# Nanobody variants against a charged surface of Thermotoga maritima glucokinase

A surface rich in charged side chains poses a difficult problem for a binder. Water already solvates these groups well, so covering them is costly unless the binder supplies opposite charges or hydrogen-bond partners. The site considered here, on glucokinase (glk) from Thermotoga maritima, mixes acidic and basic residues across helices and adjoining loops, with few hydrophobic side chains among them. A charge that suits one residue can therefore repel its neighbour.

Target sequence: MPKLKLIGVDLGGTTFSVGLVSEDGKILKKVTRDTLVENGKEDVIRRIAETILEVSDGEEAPYVGIGSPGSIDRENGIVRFSPNFPDWHNVPLTDELAKRTGKKVFLENDANAFVLGEKWFGAGRGHDHIVALTLGTGIGGGVVTHGYLLTGRDGIGAELGHVVVEPNGPMCNCGTRGCLEAVASATAIRRFLREGYKKYHSSLVYKLAGSPEKADAKHLFDAARQGDRFALMIRDRVVDALARAVAGYIHIFNPEIVIIGGGISRAGEILFGPLREKVVDYIMPSFVGTYEVVASPLVEDAGILGAASIIKERIGG

Starting nanobody sequence: EVQLVESGGGLVQPGGSLRLSCAASGWGFQWYDMDWVRQAPGKGLEWVSEISMDSGQTEYPDSVKGRFTISRDNAKNTLYLQMNSLRPEDTAVYYCARLDMDGSSGEYTFDVRGQGTLVTVSS

In silico complex, binder last:
């Protein structure tokens, strides 16, 4: 019997991607386009719908999952607002896409879609208690408890990137100081490296990058592997912030697995080794040995797979 | 709340020694470079020393190099300044300070400073 094909839409502020996905998580087709937010919401919606139809042409794919940044009303398929789309206020995204495509459309927040992608296609398979973080430009988080996505009273729960890990620390774009996102995101790392150049310009980080403006997380971790002192100082700050946050999630959610994705997670053991060790320093003894901390196996396709997994979550399958 | 509290000042004869301490609370002390600055009577602030987060780099102006030693204990959230071979011109109020690493403006400033501790070097 032919298996049901899934359509995943990864909506971002700069680009969106649409993928045709097999039931077991293999991407069969993928199209990426510029979002062109400046052209207005009608243009964005039209181009998403056209891309959905292009990707699914000639395929049995009646369902679409869409992961969107911002605050969403998942029951009614509405994007309430998003910093990535300043003019979007209570946009009925699923209804608009359904009209244009003839398909049934499901909406979830992009960070929640990430943990669902891990549950259905990634390291979360076979687990009912999952914490997931995506370490990118910002830090998104999601939680599955008792096999179900944790959404909170108003559907905005699990903002894991905004726990305070460094009192009176760096300013966060959310308006507070010392959020995990302000210390451990790709953006935070680039800021530390740019700011540090005046004093630490002899660091290997800057030689590898060619300039302070080009220095990023990859250069940081490459230099740290080679024992660069400044790189190790910044790596240690990131690890401590992550460990404090993860310890909190462990205490609150008692997860089987903590999954860390996004570009920074590609650092490998230079990040994960010290992280696993440091988490133990911050947890109650009763939690030692109850969890694993792992890198996400979902690579650059995590957004599409997360979006497709919304379908599996909503229809059981 | 964010605090820096200096102590250890006092009256000392020329050639003597003092050890200043600075207790930090309410923030992530270990993640910041730290400085000592001083203000002599009737004068502006003068930079005295700096130490990196990991104690791997220390800096001094020529006026105190070889006589003063900055150190820190990140486990105790404490900054120190060992002052040896003191001279009358070292008389000042000494402050510890945190460098502001928020680079949104592209510049670093001292954003936290204590009330200071007075050092008087006099016969």
């Amino acid at each position: 019997m032919p298996k049901l094909k899934l359509i995943g839409v990864d909506l971002g502020g700069t680009t969106f991607s649409v993928g045709l996905v097999s039931e077991d998580g293999k991407i069969l087709k993928k199209v990426t386009r510029d979002t062109l937010v400046e052209n207005g919401k009608e243009d964005v919606i039209r181009r998403i719908a056209e891309t959905i139809l292009e990707v699914s042409d000639g395929e049995e794919a009646p369902y679409v999952g869409i992961g969107s940044p911002g605050s969403i009303d998942r029951e009614n398929g509405i994007v309430r607002f998003s910093p990535n789309f300043p003019d979007w206020h209570n946009v009925p995204l699923t209804d608009e896409l359904a009209k244009r495509t003839g398909k049934k459309v499901f909406l979830e927040n992009d960070a929640n879609a990430f943990v669902l992608g891990e549950k259905w296609f990634g390291a979360g398979r076979g687990h009912d208690h999952i914490v997931a973080l995506t370490l990118g430009t910002g830090i998104g988080g999601g939680v599955v408890t008792h096999g179900y996505l944790l959404t909170g009273r108003d559907g905005i729960g699990a903002e894991l990137g905004h726990v305070v890990v460094e009192p009176n620390g760096p300013m966060c774009n959310c308006g507070t100081r010392g959020c995990l996102e302000a210390v451990a995101s790709a953006t935070a790392i680039r800021r530390f490296l740019r700011e540090g150049y005046k004093k630490y310009h002899s660091s290997l980080v800057y030689k590898l990058a060619g300039s302070p403006e080009k220095a990023d997380a990859k250069h940081l971790f490459d230099a740290a592997r080679q024992g660069d002192r400044f790189a190790l100082m910044i790596r240690d700050r990131v690890v401590d912030a992550l460990a404090r946050a993860v310890a909190g999630y462990i205490h609150i959610f008692n997860p089987e697995i903590v999954i860390i994705g996004g570009g920074i997670s590609r650092a490998g053991e230079i990040l994960f080794g010290p992280l696993r060790e440091k988490v133990v320093d911050y947890i109650m003894p009763s939690f030692v040995g109850t969890y694993e901390v792992v890198a996400s196996p979902l690579v650059e396709d995590a957004g599409i797979l997360g979006a497709a997994s919304i379908i599996k979550e909503r229809i059981g399958g | 709340e964010v605090q820096l509290v200096e102590s250890g000042g006092g009256l000392v004869q020329p050639g003597g020694s003092l050890r200043l301490s600075c207790a930090a609370s309410g923030w992530g002390f270990q993640w910041y470079d730290m400085d000592w600055v001083r203000q002599a009577p009737g004068k502006g602030l003068e930079w005295v020393s700096e130490i990196s987060m990991d104690s791997g780099q220390t800096e001094y102006p020529d006026s105190v190099k070889g006589r003063f030693t900055i150190s820190r204990d990140n486990a105790k959230n404490t900054l120190y300044l060992q002052m040896n071979s003191l001279r009358p011109e070292d008389t000042a109020v000494y402050y510890c300070a945190r460098l502001d690493m928020d680079g949104s403006s592209g510049e670093y400033t001292f954003d936290v400073r204590g009330q200071g501790t007075l050092v008087t070097v006099s016969s």

All structures and outcomes below are computational predictions assessed at the interface, and none is a measurement. Each trial is compared with the baseline, the best design up to that point. Residues are numbered sequentially along each chain, without an antibody numbering scheme. The starting design, which is the first baseline, cannot be placed reliably on the target.

## 1. W27M/M101H

The pair W27M/M101H is predicted to leave binding about the same. It exchanges a large aromatic side chain in CDR1 for a flexible thioether, and a methionine in CDR3 for a more polar imidazole. Neither the starting design nor the variant has a dependable binding geometry, so their contacts cannot be compared. The baseline is unchanged.

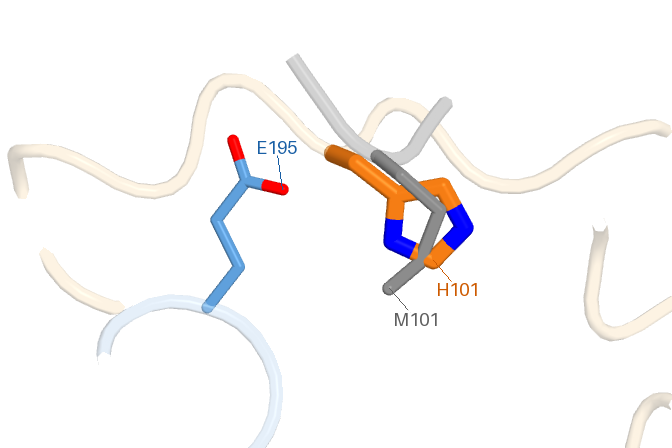
Binder substitution M101H is shown with target E195, with the old side chain in gray, the new one in orange and the target in blue. These views use one predicted model apiece and draw its polar contacts as dashes; the description keeps to bonds found in a majority of the models.

## 2. Y32D/Q57M

With Y32D/Q57M, the nanobody is predicted to bind worse. CDR1 loses an aromatic ring and gains a negative charge, while CDR2 loses an amide capable of hydrogen bonding. The placement of the binder remains uncertain, so contacts do not explain the decline, and neither substitution is kept.

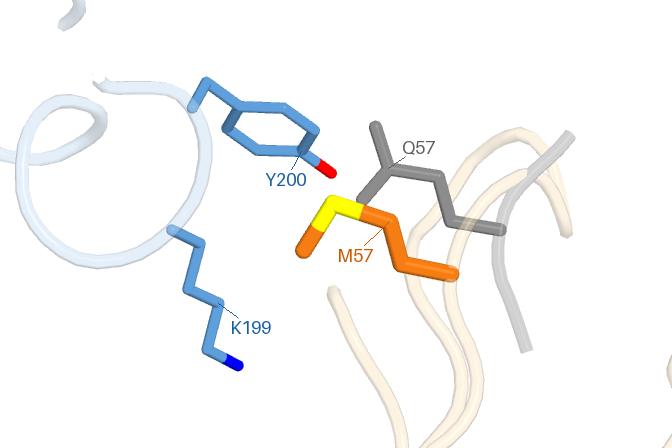
Binder substitution Q57M is shown with target K199 and Y200.

## 3. W27I

The single substitution W27I is expected to reduce affinity. A smaller, β-branched side chain replaces the indole in CDR1 and may alter the shape of the loop, but there is again no reliable complex against which to check that idea. The starting design remains the baseline.

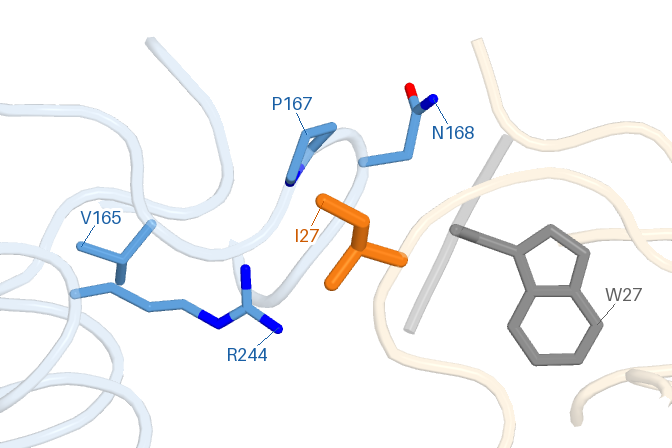
Binder substitution W27I is shown with target V165, P167, N168 and R244.

## 4. W27F/L99E

The W27F/L99E variant is predicted to bind better, and it adopts a well-defined position on the target. In CDR3, E99 forms a salt bridge with target K199, an interaction that leucine cannot make. In CDR1, F27 only grazes target P167.

The new charge pair is the more obvious explanation, although phenylalanine could also help by shaping CDR1, and the trial does not separate the two. Both substitutions enter the baseline.

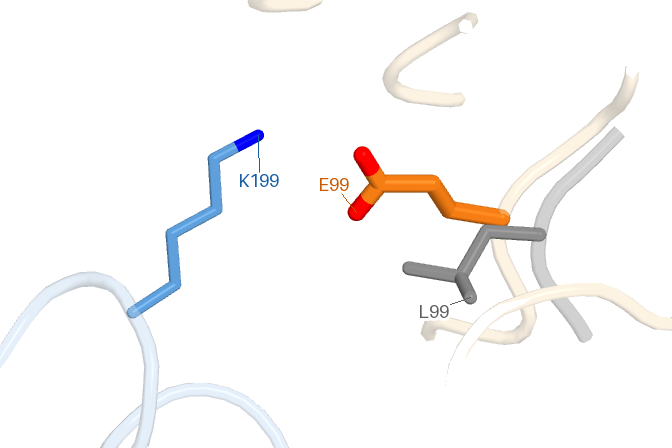
Binder substitution L99E is shown with target K199.

## 5. G28W

Introducing G28W is expected to reduce affinity. The baseline glycine in CDR1 makes no persistent contact with the target, and with tryptophan in its place the binding geometry becomes uncertain. The rigid indole may be too large for the available space or may distort the loop. The substitution is not carried forward.

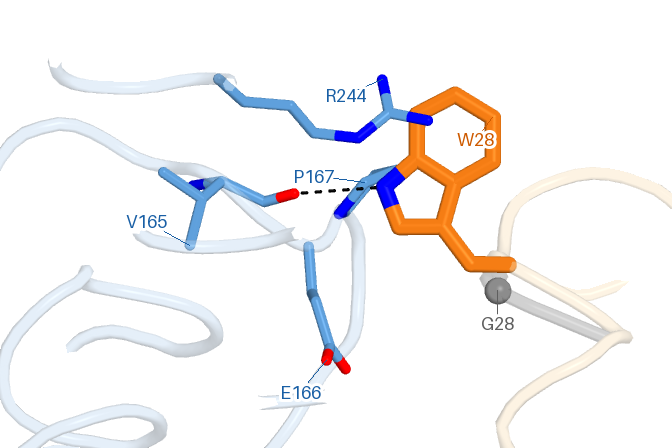
Binder substitution G28W is shown with target V165, E166, P167 and R244.

## 6. D54S

The D54S variant is predicted to bind far worse. In the baseline, D54 of CDR2 forms a salt bridge with target R229 and rests against target M233. Serine is shorter and neutral, and the variant can no longer be positioned with confidence.

Because this substitution is made alone, the loss can be assigned to position 54. A hydroxyl is probably a poor replacement for a carboxylate opposite arginine, and the baseline keeps aspartate.

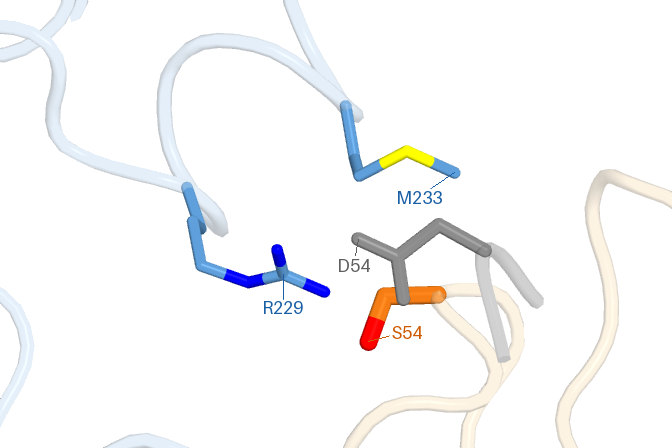
Binder substitution D54S is shown with target R229 and M233.

## 7. W31M/E99L

Together, W31M/E99L are expected to reduce affinity sharply. The baseline W31 in CDR1 lies across the helical target residues D236, R237 and D240, while binder E99 pairs with target K199. The variant gives up both the broad aromatic face and the negative charge, and its modelled placement is unreliable. Either loss could account for the result, and both substitutions are discarded.

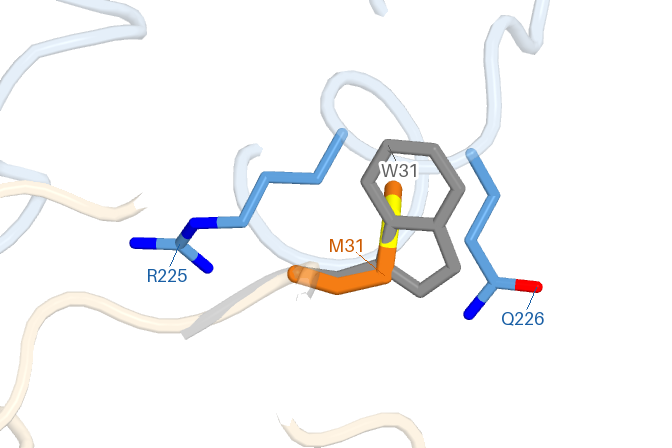
Binder substitution W31M is shown with target R225 and Q226, with the old binder superimposed on the new pose.

## 8. G28L

With G28L alone, the nanobody is predicted to bind far better. Where glycine has no lasting contact, L28 sits against target E166 and P167 in a loop and R244 in a helix. Charged side chains carry methylene groups that can provide nonpolar surface, as does the proline ring. Leucine appears to have a suitable size and shape for this patch, whereas the tryptophan of trial 5 does not.

The changes extend beyond position 28. Binder W31 gains a hydrogen bond to target D240 and another, through its backbone, to target R237. Binder R98 gains a hydrogen bond to the backbone of target N168, although binder D102 loses its salt bridge with target R237. These shifts suggest that leucine helps seat the surrounding loops, and G28L joins the baseline.

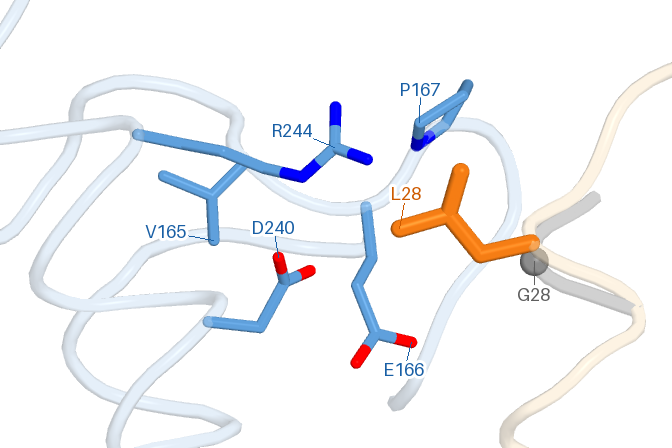
Binder substitution G28L is shown with target V165, E166, P167, D240 and R244.

## 9. W31Q/E99D

The combination W31Q/E99D is expected to reduce affinity greatly. It alters the tryptophan that covers target D236, R237 and D240 and hydrogen-bonds to the latter two, along with the glutamate that pairs with target K199. No trustworthy binding geometry remains.

Glutamine can still form hydrogen bonds but lacks the ring surface, and aspartate keeps the charge but is one methylene shorter. Shape or reach therefore seems to matter at one or both positions. The baseline stays as it is.

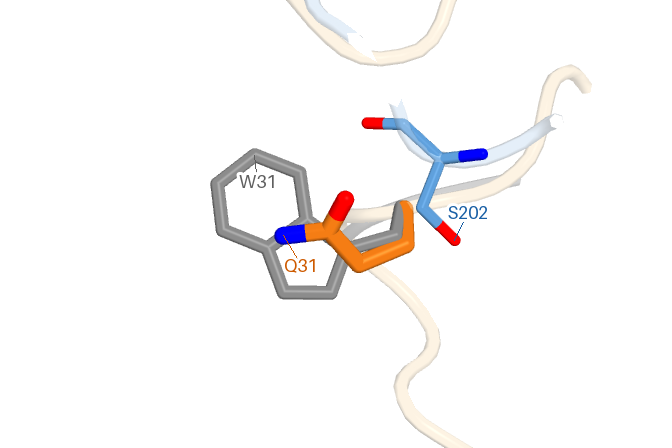
Binder substitution W31Q is shown with target S202, with the old binder superimposed on the new pose.

## 10. M101Y/G103E

For M101Y/G103E, predicted affinity is essentially unchanged. The baseline CDR3 residues make only glancing contacts, M101 with target F192, E195 and R237, and G103 with target E195. In the variant, Y101 rests against target E195. E103 contacts target R191 and forms a salt bridge with R194, but it also lies near the like charge of E195.

Further along CDR3, E107 pairs with target K198, and Y108 contacts that lysine and hydrogen-bonds to the backbone of target E195. However, binder W31 loses its hydrogen bonds to target R237 and D240, and binder D33 loses its packing against target K199. The gains in CDR3 appear to be offset by losses in CDR1, and the pair is not adopted.

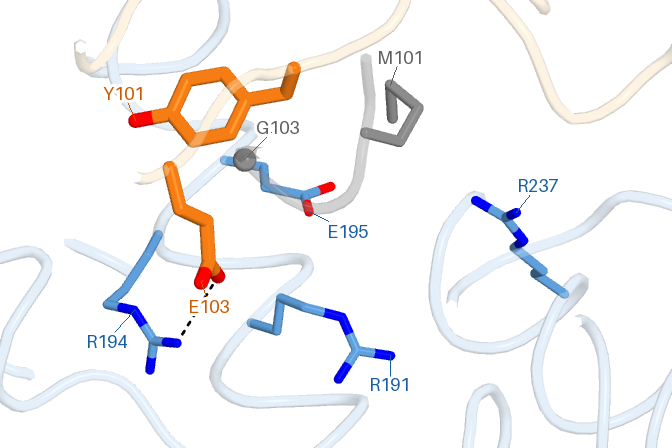
Binder substitutions M101Y/G103E are shown with target R191, R194, E195 and R237.

## 11. W31R/G103M

The W31R/G103M variant is predicted to bind far worse, and its position on the target is uncertain. Binder W31 has packing and hydrogen-bond contacts with the target helix to lose, whereas G103 only brushes target E195. Removal of the tryptophan is thus the likelier cause, though added bulk at position 103 may contribute. Neither substitution is retained.

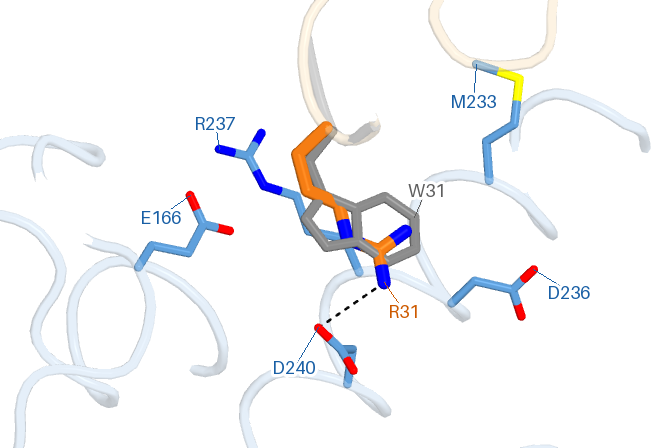
Binder substitution W31R is shown with target E166, M233, D236, R237 and D240.

## 12. Q57L/G103D

The pair Q57L/G103D is expected to enhance affinity. In CDR2, Q57 hydrogen-bonds to the backbone of target K199 and contacts Y200. L57 gives up that bond and lies against both target residues, whose aliphatic chain and aromatic ring plausibly suit leucine. In CDR3, D103 replaces a marginal contact with a salt bridge to target R194, despite the nearby negative charge of target E195.

Binder M101 and Y108 gain packing against target E195 and K198, respectively. Binder D102 loses a salt bridge with target R177 and a hydrogen bond to the backbone of target M171.

An acid at position 103 also reaches R194 in trial 10 without a net benefit, so that bridge does not guarantee an improvement. Here the W31 hydrogen bonds survive and L57 is present, and either could explain the difference. Both substitutions pass into the baseline.

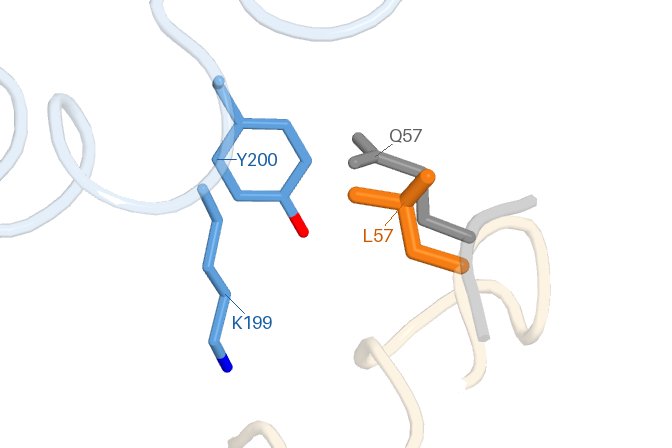
Binder substitution Q57L is shown with target K199 and Y200.

## 13. G26I/W31R

With G26I/W31R, the nanobody is predicted to bind far worse. Position 26 in CDR1 keeps its backbone hydrogen bond to target N168. R31 forms a salt bridge with target D240 and still contacts R237, but lacks the wider coverage of tryptophan and its backbone hydrogen bond. Nearby, binder L28 loses contact with target P167, and binder Y32 loses its hydrogen bond to target E166.

The new charge pair apparently cannot compensate for a loosened CDR1. This agrees with trial 11, although neither trial tests W31R alone. The baseline is retained.

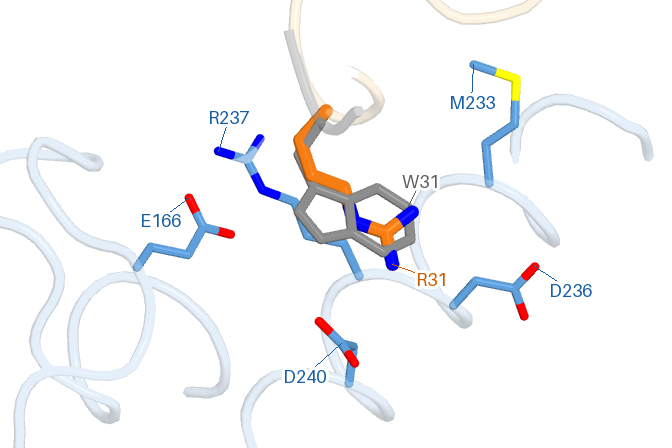
Binder substitution W31R is shown among target E166, M233, D236, R237 and D240.

## 14. D33V/R98N

The substitutions D33V/R98N are expected to reduce affinity by a large margin. In the baseline, D33 of CDR1 forms a salt bridge with target K199, and R98 of CDR3 hydrogen-bonds to the backbone of target N168 while lying near the like-charged R177. Neither V33 nor N98 maintains a contact with the target.

Binder E50 and S52 gain packing around target K199, but W31 loses its hydrogen bond to target D240, and Y32 loses those to target E166 and R237. Any relief of repulsion seems to be outweighed by the lost polar contacts, and the pair is rejected.

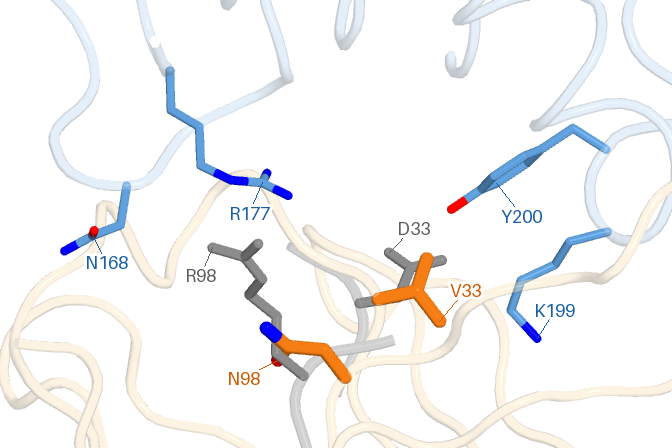
Binder substitutions D33V/R98N are shown with target N168, R177, K199 and Y200.

## The resulting design and the preferences of the site

The highest-ranked design is the variant from trial 12, which differs from the start by W27F/G28L/Q57L/L99E/G103D. It is predicted to bind far better than the starting nanobody, and its interface is modelled with confidence.

Final sequence: EVQLVESGGGLVQPGGSLRLSCAASGFLFQWYDMDWVRQAPGKGLEWVSEISMDSGLTEYPDSVKGRFTISRDNAKNTLYLQMNSLRPEDTAVYYCAREDMDDSSGEYTFDVRGQGTLVTVSS

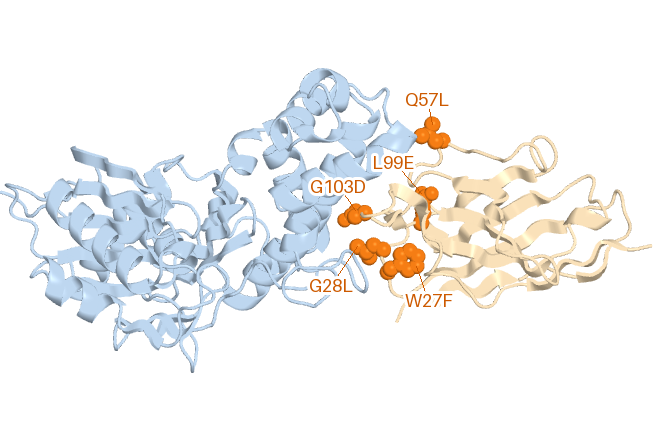
The whole final complex is shown with the target in pale blue, the binder in pale orange and the side chains that differ from the start as orange spheres.

The predictions favor acidic binder residues opposite the basic side chains of the target helices. D33, framework-adjacent E50 and E99 converge on target K199, D54 pairs with R229, and D103 pairs with R194. Of these acids, only D54 is tested in isolation.

They also favor nonpolar side chains of suitable shape: leucine at position 28 against target E166, P167 and R244, and tryptophan at 31 across D236, R237 and D240. Leucine at 57 fits against target K199 and Y200, though its separate contribution is unknown. Hydrogen bonds from binder G26 and R98 to target N168, and from binder Y32 to target E166 and R237, accompany this packing.

The changes to avoid, according to the predictions, are a very bulky ring at position 28 and loss of the carboxylate at 54. Paired substitutions also argue against replacing W31 or removing D33 and R98 together. On this site, an added salt bridge appears most useful when the packing and hydrogen bonds of CDR1 remain intact.